# Designing a Minibinder Against a DUF1801 Domain-Containing Protein

The target is a DUF1801 domain-containing protein from Methanococcoides, and the binder is a minibinder of 64 residues. Every structure and outcome here is a model's prediction, not a measurement, so experiments could disagree.

Target sequence: MEDEKQNIFNGLRFILSSYVPPLSVKIDESRRYDIYGTKPVQIGRTKKKDMFFAFIIIQKYHVGFYFSPIYTHKDRFDDATEELLHLLKGKSCFHIKRFNAAVFEDIRQLMDKGIKIYEEEGWV

Starting binder sequence: QKRKLKILLMLLIHELFLPLYKGKTKDEKEVFKIFRKYVKKNRDVFGNNEKLAKKFFKDVLEEQ

Here is the predicted structure of the unmutated complex.
């Protein structure tokens, strides 16, 4: 259980790290990995030096993959498979319970599109 | 307008939701109070969509 979650996490971290650069790492721990854009963002009066992109975290029953682009730019992900969307809980977190190469490849596709979105927005 | 709201929510995710996410607090009311202050500061983004913002806030909580 914990060993499988660690294997899932390590696989996801490997995938996410291949997008650094252009993303940057904010947190890099054995159970958590956070990556951000690198350019300032302003929405209304709110200014931040970078825009959250994704993080992975080992949780009690799953590994959580929080992926901001699926929430902010939902219309860009109409081609996501039903199998992938079944893992999506709420608006932005995929619950990953098993080491699965097909799911990991689907996540690579999400990351590729997410990077394009962040380039278009000027956040990387 | 709706995309700007979603972007603003994701900017907040580490500050507002992570403590709930890690189980450091279960007090949704306290997190929502902070969120409402942020909404008030950003009326140019939220406008009269506070009900929608509350709905999105609740949806993010369900991700836990």
């Amino acid at each position: 259980m914990e060993d499988e979650k660690q294997n899932i996490f390590n696989g996801l971290r490997f995938i996410l790290s291949s997008y650094v650069p252009p993303l940057s790492v904010k947190i890099d721990e054995s159970r958590r990995y956070d990556i951000y854009g690198t350019k300032p963002v302003q929405i209304g009066r709110t200014k931040k030096k970078d825009m959250f992109f994704a993080f992975i975290i080992i949780q009690k029953y799953h590994v959580g993959f929080y992926f901001s682009p699926i929430y902010t730019h939902k219309d860009r992900f109409d081609d996501a498979t039903e199998e992938l969307l079944h893992l999506l809980k709420g608006k932005s977190c995929f619950h990953i319970k098993r080491f699965n190469a097909a799911v990991f490849e689907d996540i690579r596709q999400l990351m590729d599109k997410g990077i394009k979105i962040y380039e278009e927005e000027g956040w990387v | 307008q709706k995309r700007k709201l979603k972007i603003l929510l994701m900017l907040l995710i580490h500050e507002l939701f992570l403590p709930l996410y890690k189980g450091k607090t279960k007090d949704e009311k306290e997190v929502f109070k902070i969120f409402r202050k942020y909404v008030k500061k950003n009326r140019d983004v939220f406008g009269n969509n506070e009900k929608l913002a509350k709905k999105f806030f609740k949806d993010v909580l369900e991700e836990q």

The target's site mixes strands, helices and loops. Aromatic residues (Y36, F52, F55, Y66, Y71) offer broad greasy faces, and I43 and M51 add a smaller hydrophobic patch. Around them lie many positive charges, among them R31, R32, K48 and K91, with a few acidic residues such as E29 and D34. The binder's helix 1 supplies most of the starting contacts, and helix 3 adds a smaller group near its end.

Each trial swaps residues in the working design, the best version so far, and is compared with it.

## 1. N42H/F56V

N42 sits in a binder loop and F56 on helix 3. N42H/F56V appears beneficial to binding, by prediction, and becomes the working design. N42 hydrogen-bonds to the target's T46, and H42 has no lasting contact in its place. V56 still rests against the target's Y71, as F56 does. The whole pose shifts, and the binder's R3 trades a salt bridge with D75 for one with E121, adding a hydrogen bond to H73. The gain may come from this resettling, but the contacts do not settle which swap matters.

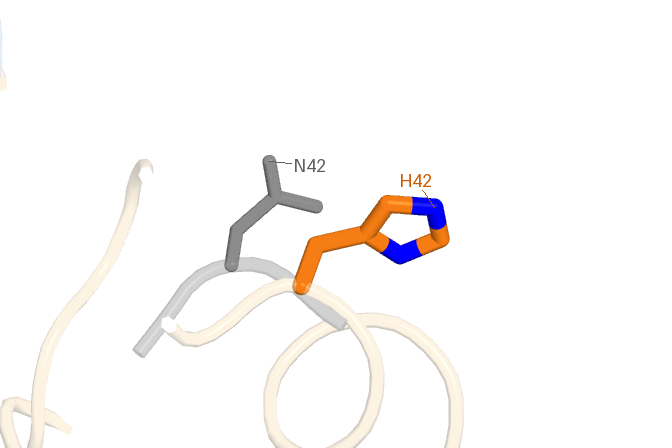
Close-up of N42H, with the old binder laid onto the new pose, the old side chain gray and the new one orange; no target residue is close enough to be drawn. In every panel, a dashed line is a polar contact in that particular model; only those that persist from model to model count as bonds in the text.

## 2. L11D/F17S

Both positions lie on helix 1. Predicted binding affinity following L11D/F17S turns out higher, and the pair is carried forward. L11 lies against the target's Y36 and F52, whereas D11 forms a salt bridge with K48. F17 touches nothing consistently, while S17 hydrogen-bonds to R32 and rests on F55. A likely reason is that polar side chains suit this positively charged stretch better than greasy ones, though the two swaps are not separated.

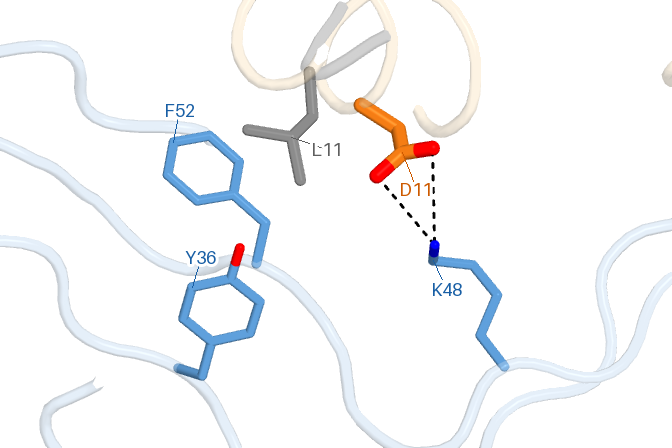
Close-up of L11D, with the target's Y36, K48 and F52.

## 3. M10H/E63Y/Q64D

M10 is on helix 1, E63 near the end of helix 3, and Q64 at the chain's tail. The modelled outcome of M10H/E63Y/Q64D for engagement of the target is a large loss, so the working design stays as it is. M10 nestles against S68, Y71, K91 and S92 of the target, and E63 hydrogen-bonds to H95. Q64 is only marginally near K60. With the swaps, the model cannot place the binder reliably, so there are no new contacts to interpret and no single swap to blame.

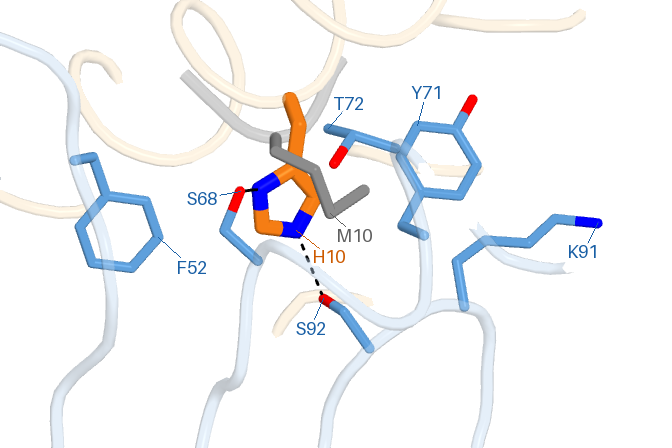
Close-up of M10H, with the target's F52, S68, Y71, T72, K91 and S92.

## 4. F35M/D59E/E63N

F35 is on helix 2; D59 and E63 are on helix 3. Benchmarked against the working design, the F35M/D59E/E63N variant is predicted to rank higher for binding, and it takes over. Position 35 has no lasting target contact before or after. D59 has none either, but E59 forms a salt bridge with the target's K91 and hydrogen-bonds to that residue's backbone. N63 hydrogen-bonds to Y66 and H95 through its side chain and to Q59 and H62 through its backbone. Glutamate's extra length over aspartate probably helps it reach K91, but the share owed to each swap is unknown.

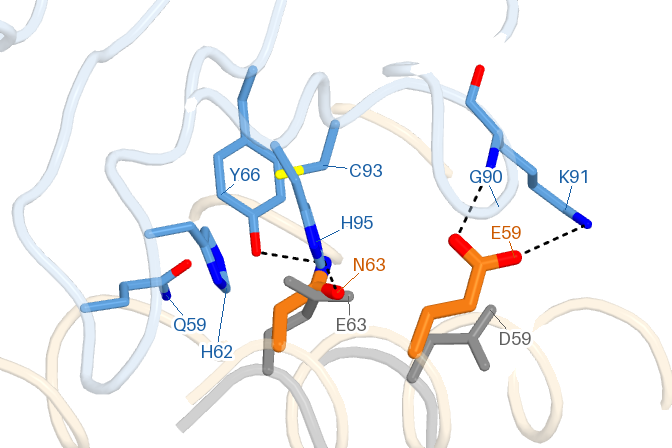
Close-up of E63N and D59E, with the target's Q59, H62, Y66, G90, K91, C93 and H95.

## 5. H14Q/N63R

H14 lies mid-helix 1, and N63 near the end of helix 3. H14Q/N63R appears inconsequential for binding in the model, and the working design is kept. H14 hydrogen-bonds to the target's D34 and Y36 and lies against Y36, F52 and F55. Q14 keeps both hydrogen bonds, adds one to R32, and gives up the contact with Y36's face. R63 loses the hydrogen bonds to H62 and Y66 but gains one to the backbone of K89. Like replaces like here, as polar side chains take over from polar ones, which may be why little changes.

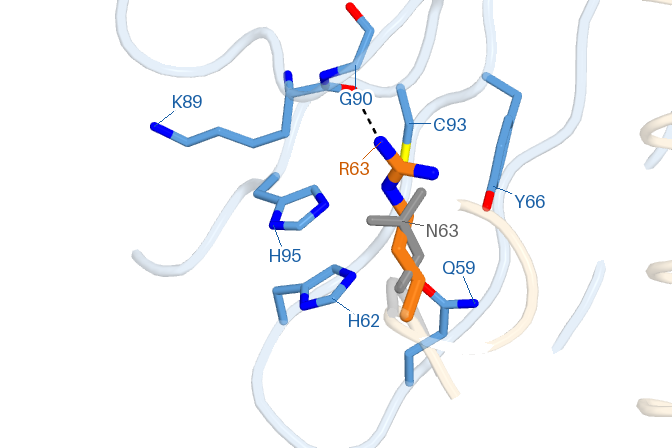
Close-up of N63R, with the target's Q59, H62, Y66, K89, G90, C93 and H95.

## 6. D11W/H14V

Both swaps fall on helix 1, one turn apart. Predicted binding affinity following D11W/H14V turns out much lower, and the swaps are dropped. W11 spreads over the target's V41, I43, K48, D50 and M51, but the salt bridge between D11 and K48 is gone. V14 still touches F52 and F55, yet loses the hydrogen bonds to D34 and Y36. More surface contact does not rescue the pair. The loss of polar pairing is a plausible reason, though the pose shifts too.

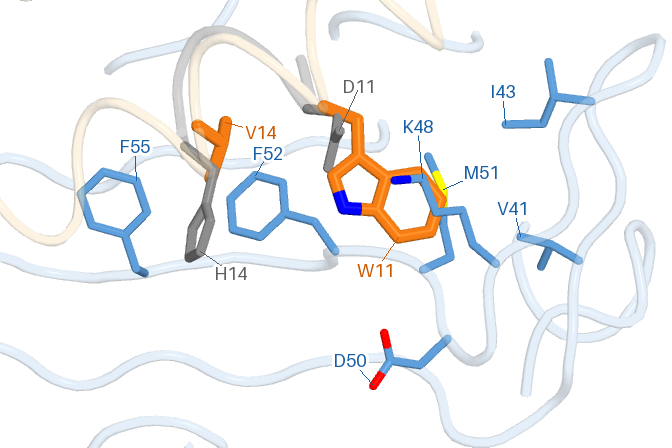
Close-up of H14V and D11W, with the target's V41, I43, K48, D50, M51, F52 and F55.

## 7. I13T/H14R

These neighbors sit in the middle of helix 1. The predicted outcome of I13T/H14R for engagement of the target is an improvement, and both swaps are carried forward. T13 keeps the contact with the target's Y66 that I13 makes. R14 drops the hydrogen bond to D34 but keeps the one to Y36, along with the contacts to Y36, F52 and F55. It also sits near R32, a like charge that might be expected to repel it. Position 14 seems to favor a polar side chain that can also lie against aromatic rings.

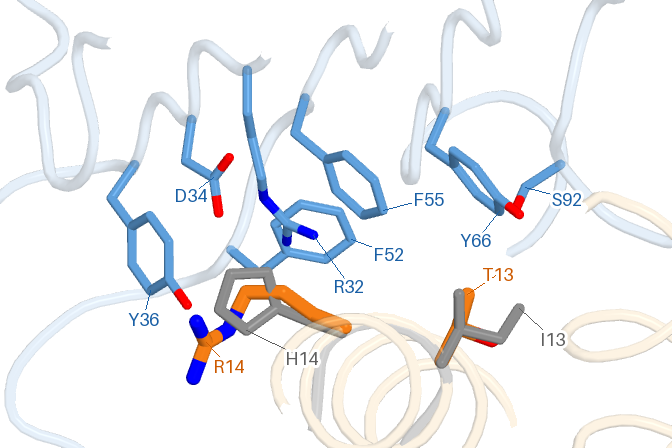
Close-up of H14R and I13T, with the target's R32, D34, Y36, F52, F55, Y66 and S92.

## 8. Q1N/K22R

Q1 is at the loose start of the chain, and K22 near the end of helix 1. Benchmarked against the working design, the Q1N/K22R variant is predicted to rank equally for binding, so nothing is carried forward. Position 1 makes no lasting contact either way. K22 makes none, while R22 forms a salt bridge with the target's E29. The binder's Y21 already hydrogen-bonds to E29, which may be why a second partner adds little.

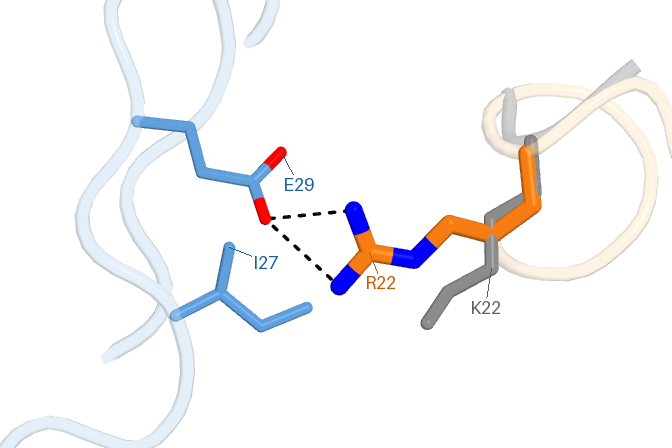
Close-up of K22R, with the target's I27 and E29.

## 9. K4Y/K41E

K4 is near the start of helix 1, and K41 on helix 2, away from the target. K4Y/K41E appears strongly detrimental to binding in the model, and the working design stands. K4 lies against the target's I43, and Y4 touches both I43 and G44. Position 41 has no target contact in either form. Elsewhere M10 loses T72 and K91, and Y21 loses its hydrogen bond to E29. The local contacts at position 4 do not explain so large a drop.

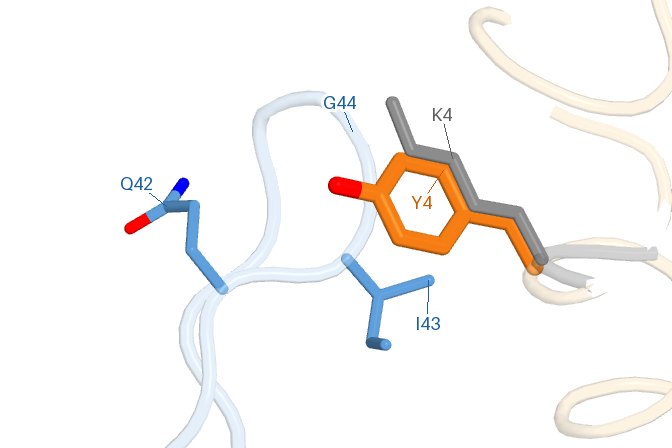
Close-up of K4Y, with the target's Q42, I43 and G44.

## 10. R3Q/K4Y

Both residues open helix 1. Predicted binding affinity following R3Q/K4Y turns out far lower, and neither swap is kept. R3 hydrogen-bonds to the target's H73 and to the backbone of T72. Q3 only skims T72, H73 and W123. Glutamine is shorter than arginine and uncharged, which may account for the lost hold. Y4 again touches I43 and G44, so K4Y has now met a large predicted loss in two different pairings.

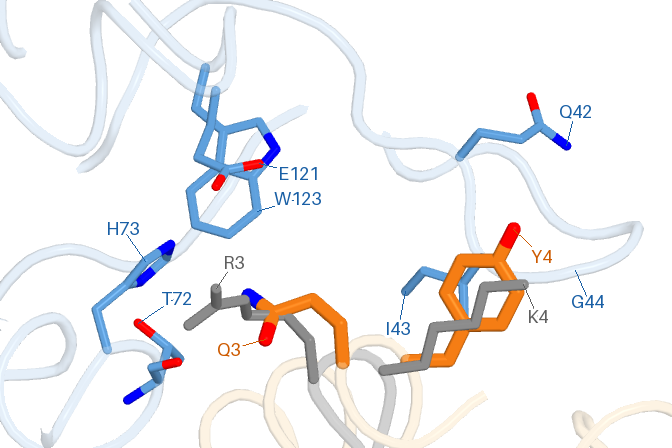
Close-up of R3Q and K4Y, with the target's Q42, I43, G44, T72, H73, E121 and W123.

## 11. M10Y/E59Y

M10 faces the target from helix 1, and E59 from helix 3. The modelled outcome of M10Y/E59Y for engagement of the target is a large loss, and the working design remains. M10 touches F52, S68, Y71, T72, K91 and S92, while E59 holds K91 through a salt bridge and a backbone hydrogen bond. With two tyrosines, the model finds no dependable placement. Tyrosine's bulk may be hard to fit where methionine sits, but E59Y could be equally responsible.

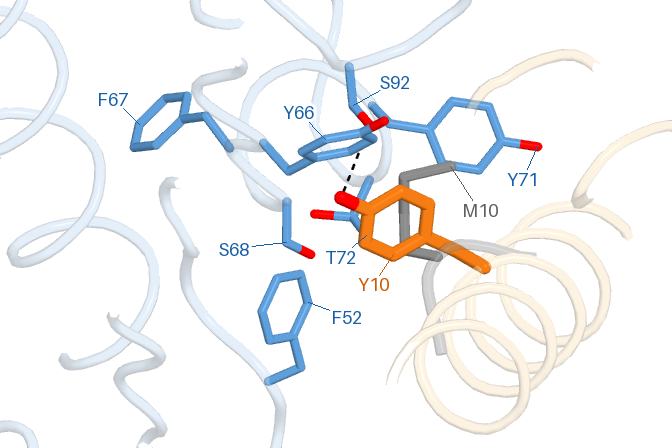
Close-up of M10Y, with the target's F52, Y66, F67, S68, Y71, T72 and S92.

## 12. R3Y/I7N/L18D

All three positions are on helix 1. Benchmarked against the working design, the R3Y/I7N/L18D variant is predicted to rank far lower for binding, and it is set aside. Y3 looks well occupied, touching T72, H73, E121 and W123 of the target and hydrogen-bonding to H73 and E121. I7 covers I43, M51 and W123, but N7 reaches only K48 and M51. L18 and D18 are both marginal, near R32. Polar asparagine is a poor match for a hydrophobic patch, a probable part of the loss.

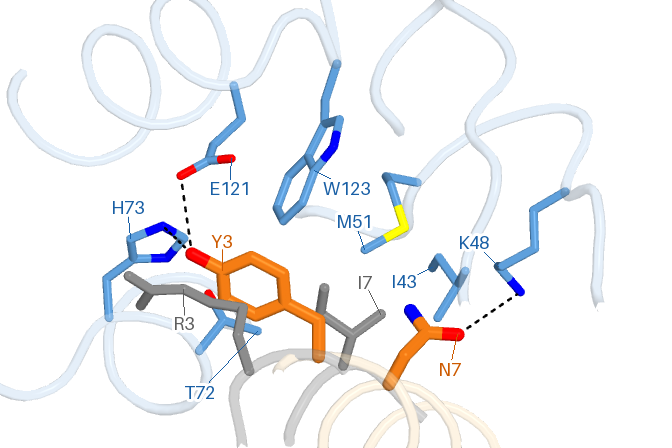
Close-up of R3Y and I7N, with the target's I43, K48, M51, T72, H73, E121 and W123.

## 13. I7P/E59H

I7 is within helix 1, and E59 on helix 3. I7P/E59H appears strongly detrimental to binding, by prediction, and the working design is unchanged. I7 covers the target's I43, M51 and W123, and E59 pairs with K91. After the swaps the binder has no reliable modelled position. Proline tends to break helices, a likely reason here, although E59H comes along with it.

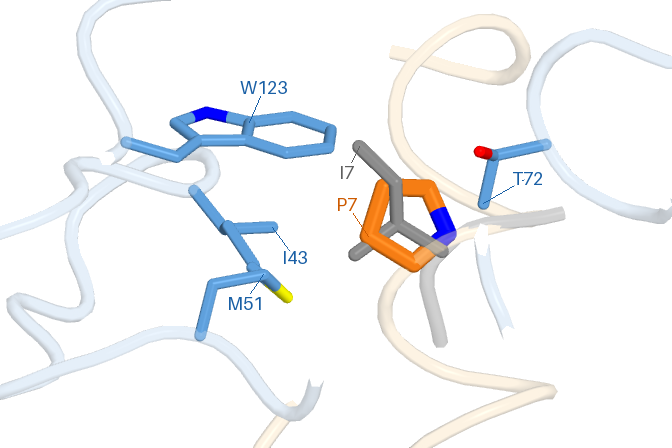
Close-up of I7P, with the target's I43, M51, T72 and W123.

## 14. V56Y/N63L

Both positions are on helix 3. Predicted binding affinity following V56Y/N63L turns out far lower, and the pair is rejected. V56 rests against the target's K91, and so does Y56. N63 hydrogen-bonds to Q59, H62, Y66 and H95, while L63 merely grazes Q59, Y66, C93 and H95. Leucine's side chain cannot form hydrogen bonds, which probably contributes to the loss.

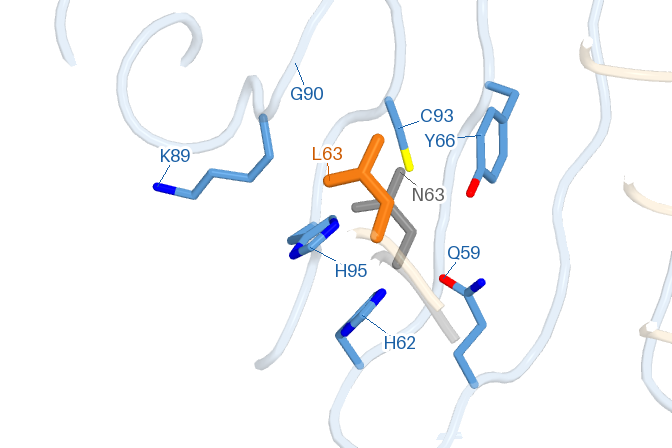
Close-up of N63L, with the target's Q59, H62, Y66, K89, G90, C93 and H95.

## 15. K4Q/E59G

K4 begins helix 1, and E59 is on helix 3. The predicted outcome of K4Q/E59G for engagement of the target is no change, so the working design is retained. Q4 keeps the contact with the target's I43 and adds a hydrogen bond to the backbone of G44. G59, having no side chain, loses the salt bridge with K91. M10 also loses T72 and K91, as it does in several far weaker variants, so that loss alone does not explain their drops. Q4's new bond may offset what G59 gives up.

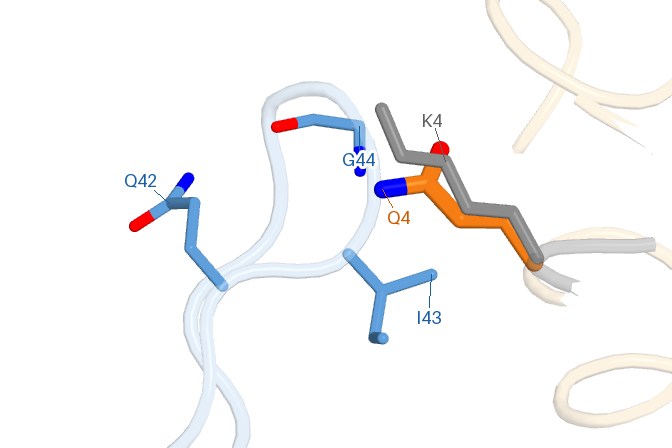
Close-up of K4Q, with the target's Q42, I43 and G44.

## 16. L18R/Y21R

Both residues are toward the end of helix 1. Benchmarked against the working design, the L18R/Y21R variant is predicted to rank far lower for binding, and it is not adopted. L18 and R18 are both marginal contacts. Y21 hydrogen-bonds to the target's E29 and lies against R31, R32 and I57; R21 has a salt bridge with E29 but loses the rest. Adding two positive charges near R31 and R32 likely costs more than the salt bridge returns.

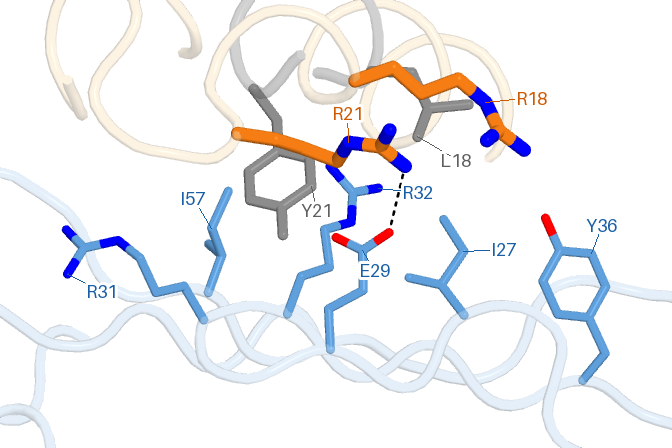
Close-up of Y21R and L18R, with the target's I27, E29, R31, R32, Y36 and I57.

## 17. K6M/T13M/Y21R

All three swaps are on helix 1. K6M/T13M/Y21R appears strongly detrimental to binding in the model, and the working design is kept. M6 holds the target's Y71 but loses T72, and M13 keeps Y66. R21 has no lasting contact this time, not even with E29. Losing the tyrosine's aromatic surface is a plausible reason, and Y21R has now accompanied two large predicted losses.

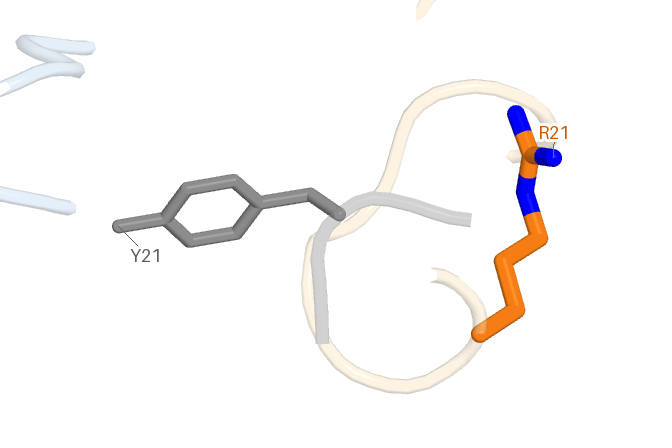
Close-up of Y21R, with the old binder laid onto the new pose; no target residue is close enough to be drawn.

## 18. D44E/V60A

D44 is in a binder loop, and V60 on helix 3. Predicted binding affinity following D44E/V60A turns out far lower, and neither swap is taken up. E44 keeps D44's hydrogen bond to the backbone of the target's R45 and adds a salt bridge with its side chain. V60 is only marginally near Y66, and A60 loses even that. Y21 drops its hydrogen bond to E29. The contacts do not account for the size of the loss.

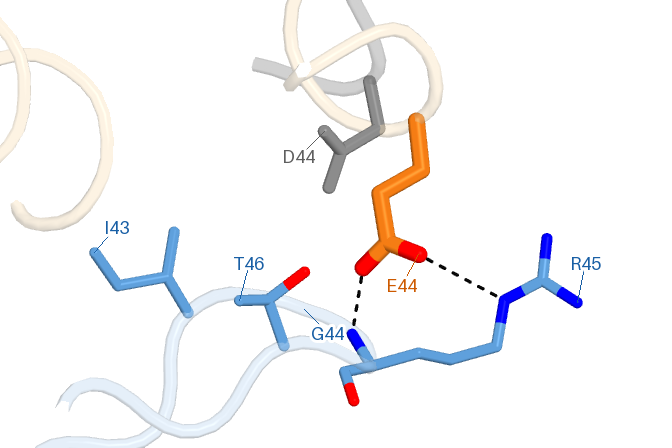
Close-up of D44E, with the target's I43, G44, R45 and T46.

## The best design

The best design overall is the one reached with I13T/H14R. It carries N42H, F56V, L11D, F17S, F35M, D59E, E63N, I13T and H14R, and it is predicted to bind far better than the start.

Final binder sequence: QKRKLKILLMDLTRELSLPLYKGKTKDEKEVFKIMRKYVKKHRDVFGNNEKLAKKVFKEVLENQ

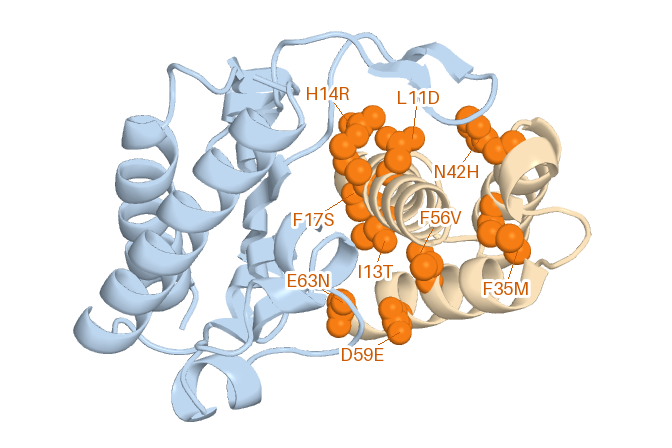
The whole final complex, with the target pale blue, the binder pale orange, and the side chains that differ from the start shown as orange spheres.

## What this target wants from a binder

The predictions favor a helix 1 that alternates greasy anchors with polar partners. I7 covers the patch of I43, M51 and W123, and M10 sits among F52, Y71 and their neighbors. Every replacement tried at either position came with a large predicted loss, always alongside other swaps.

Between these anchors, polar chemistry does better. Aspartate at 11 pairs with K48, and serine at 17 meets R32. Position 14 accepts histidine, glutamine or arginine, each able to hydrogen-bond with Y36, while valine appears only in a much weaker variant. Tyrosine at 21 suits the edge formed by E29, R31, R32 and I57; arginine there fared badly twice. Arginine at 3 is favored near T72 and H73. Lysine or glutamine seems tolerable at 4, but tyrosine does not.

On helix 3, asparagine or arginine at 63 keeps hydrogen bonds that leucine loses. Glutamate at 59 reaches K91, yet glycine at 59, paired with K4Q, costs nothing overall, so that salt bridge may be useful rather than essential.

The predictions advise against proline inside helix 1, extra positive charge beside R31 and R32, and greasy side chains in place of polar partners. They also caution against judging by contacts alone: W11, Y3 and E44 all gain contacts in variants predicted to be far weaker. Since the swaps were made in groups, each of these lessons is best tested one swap at a time.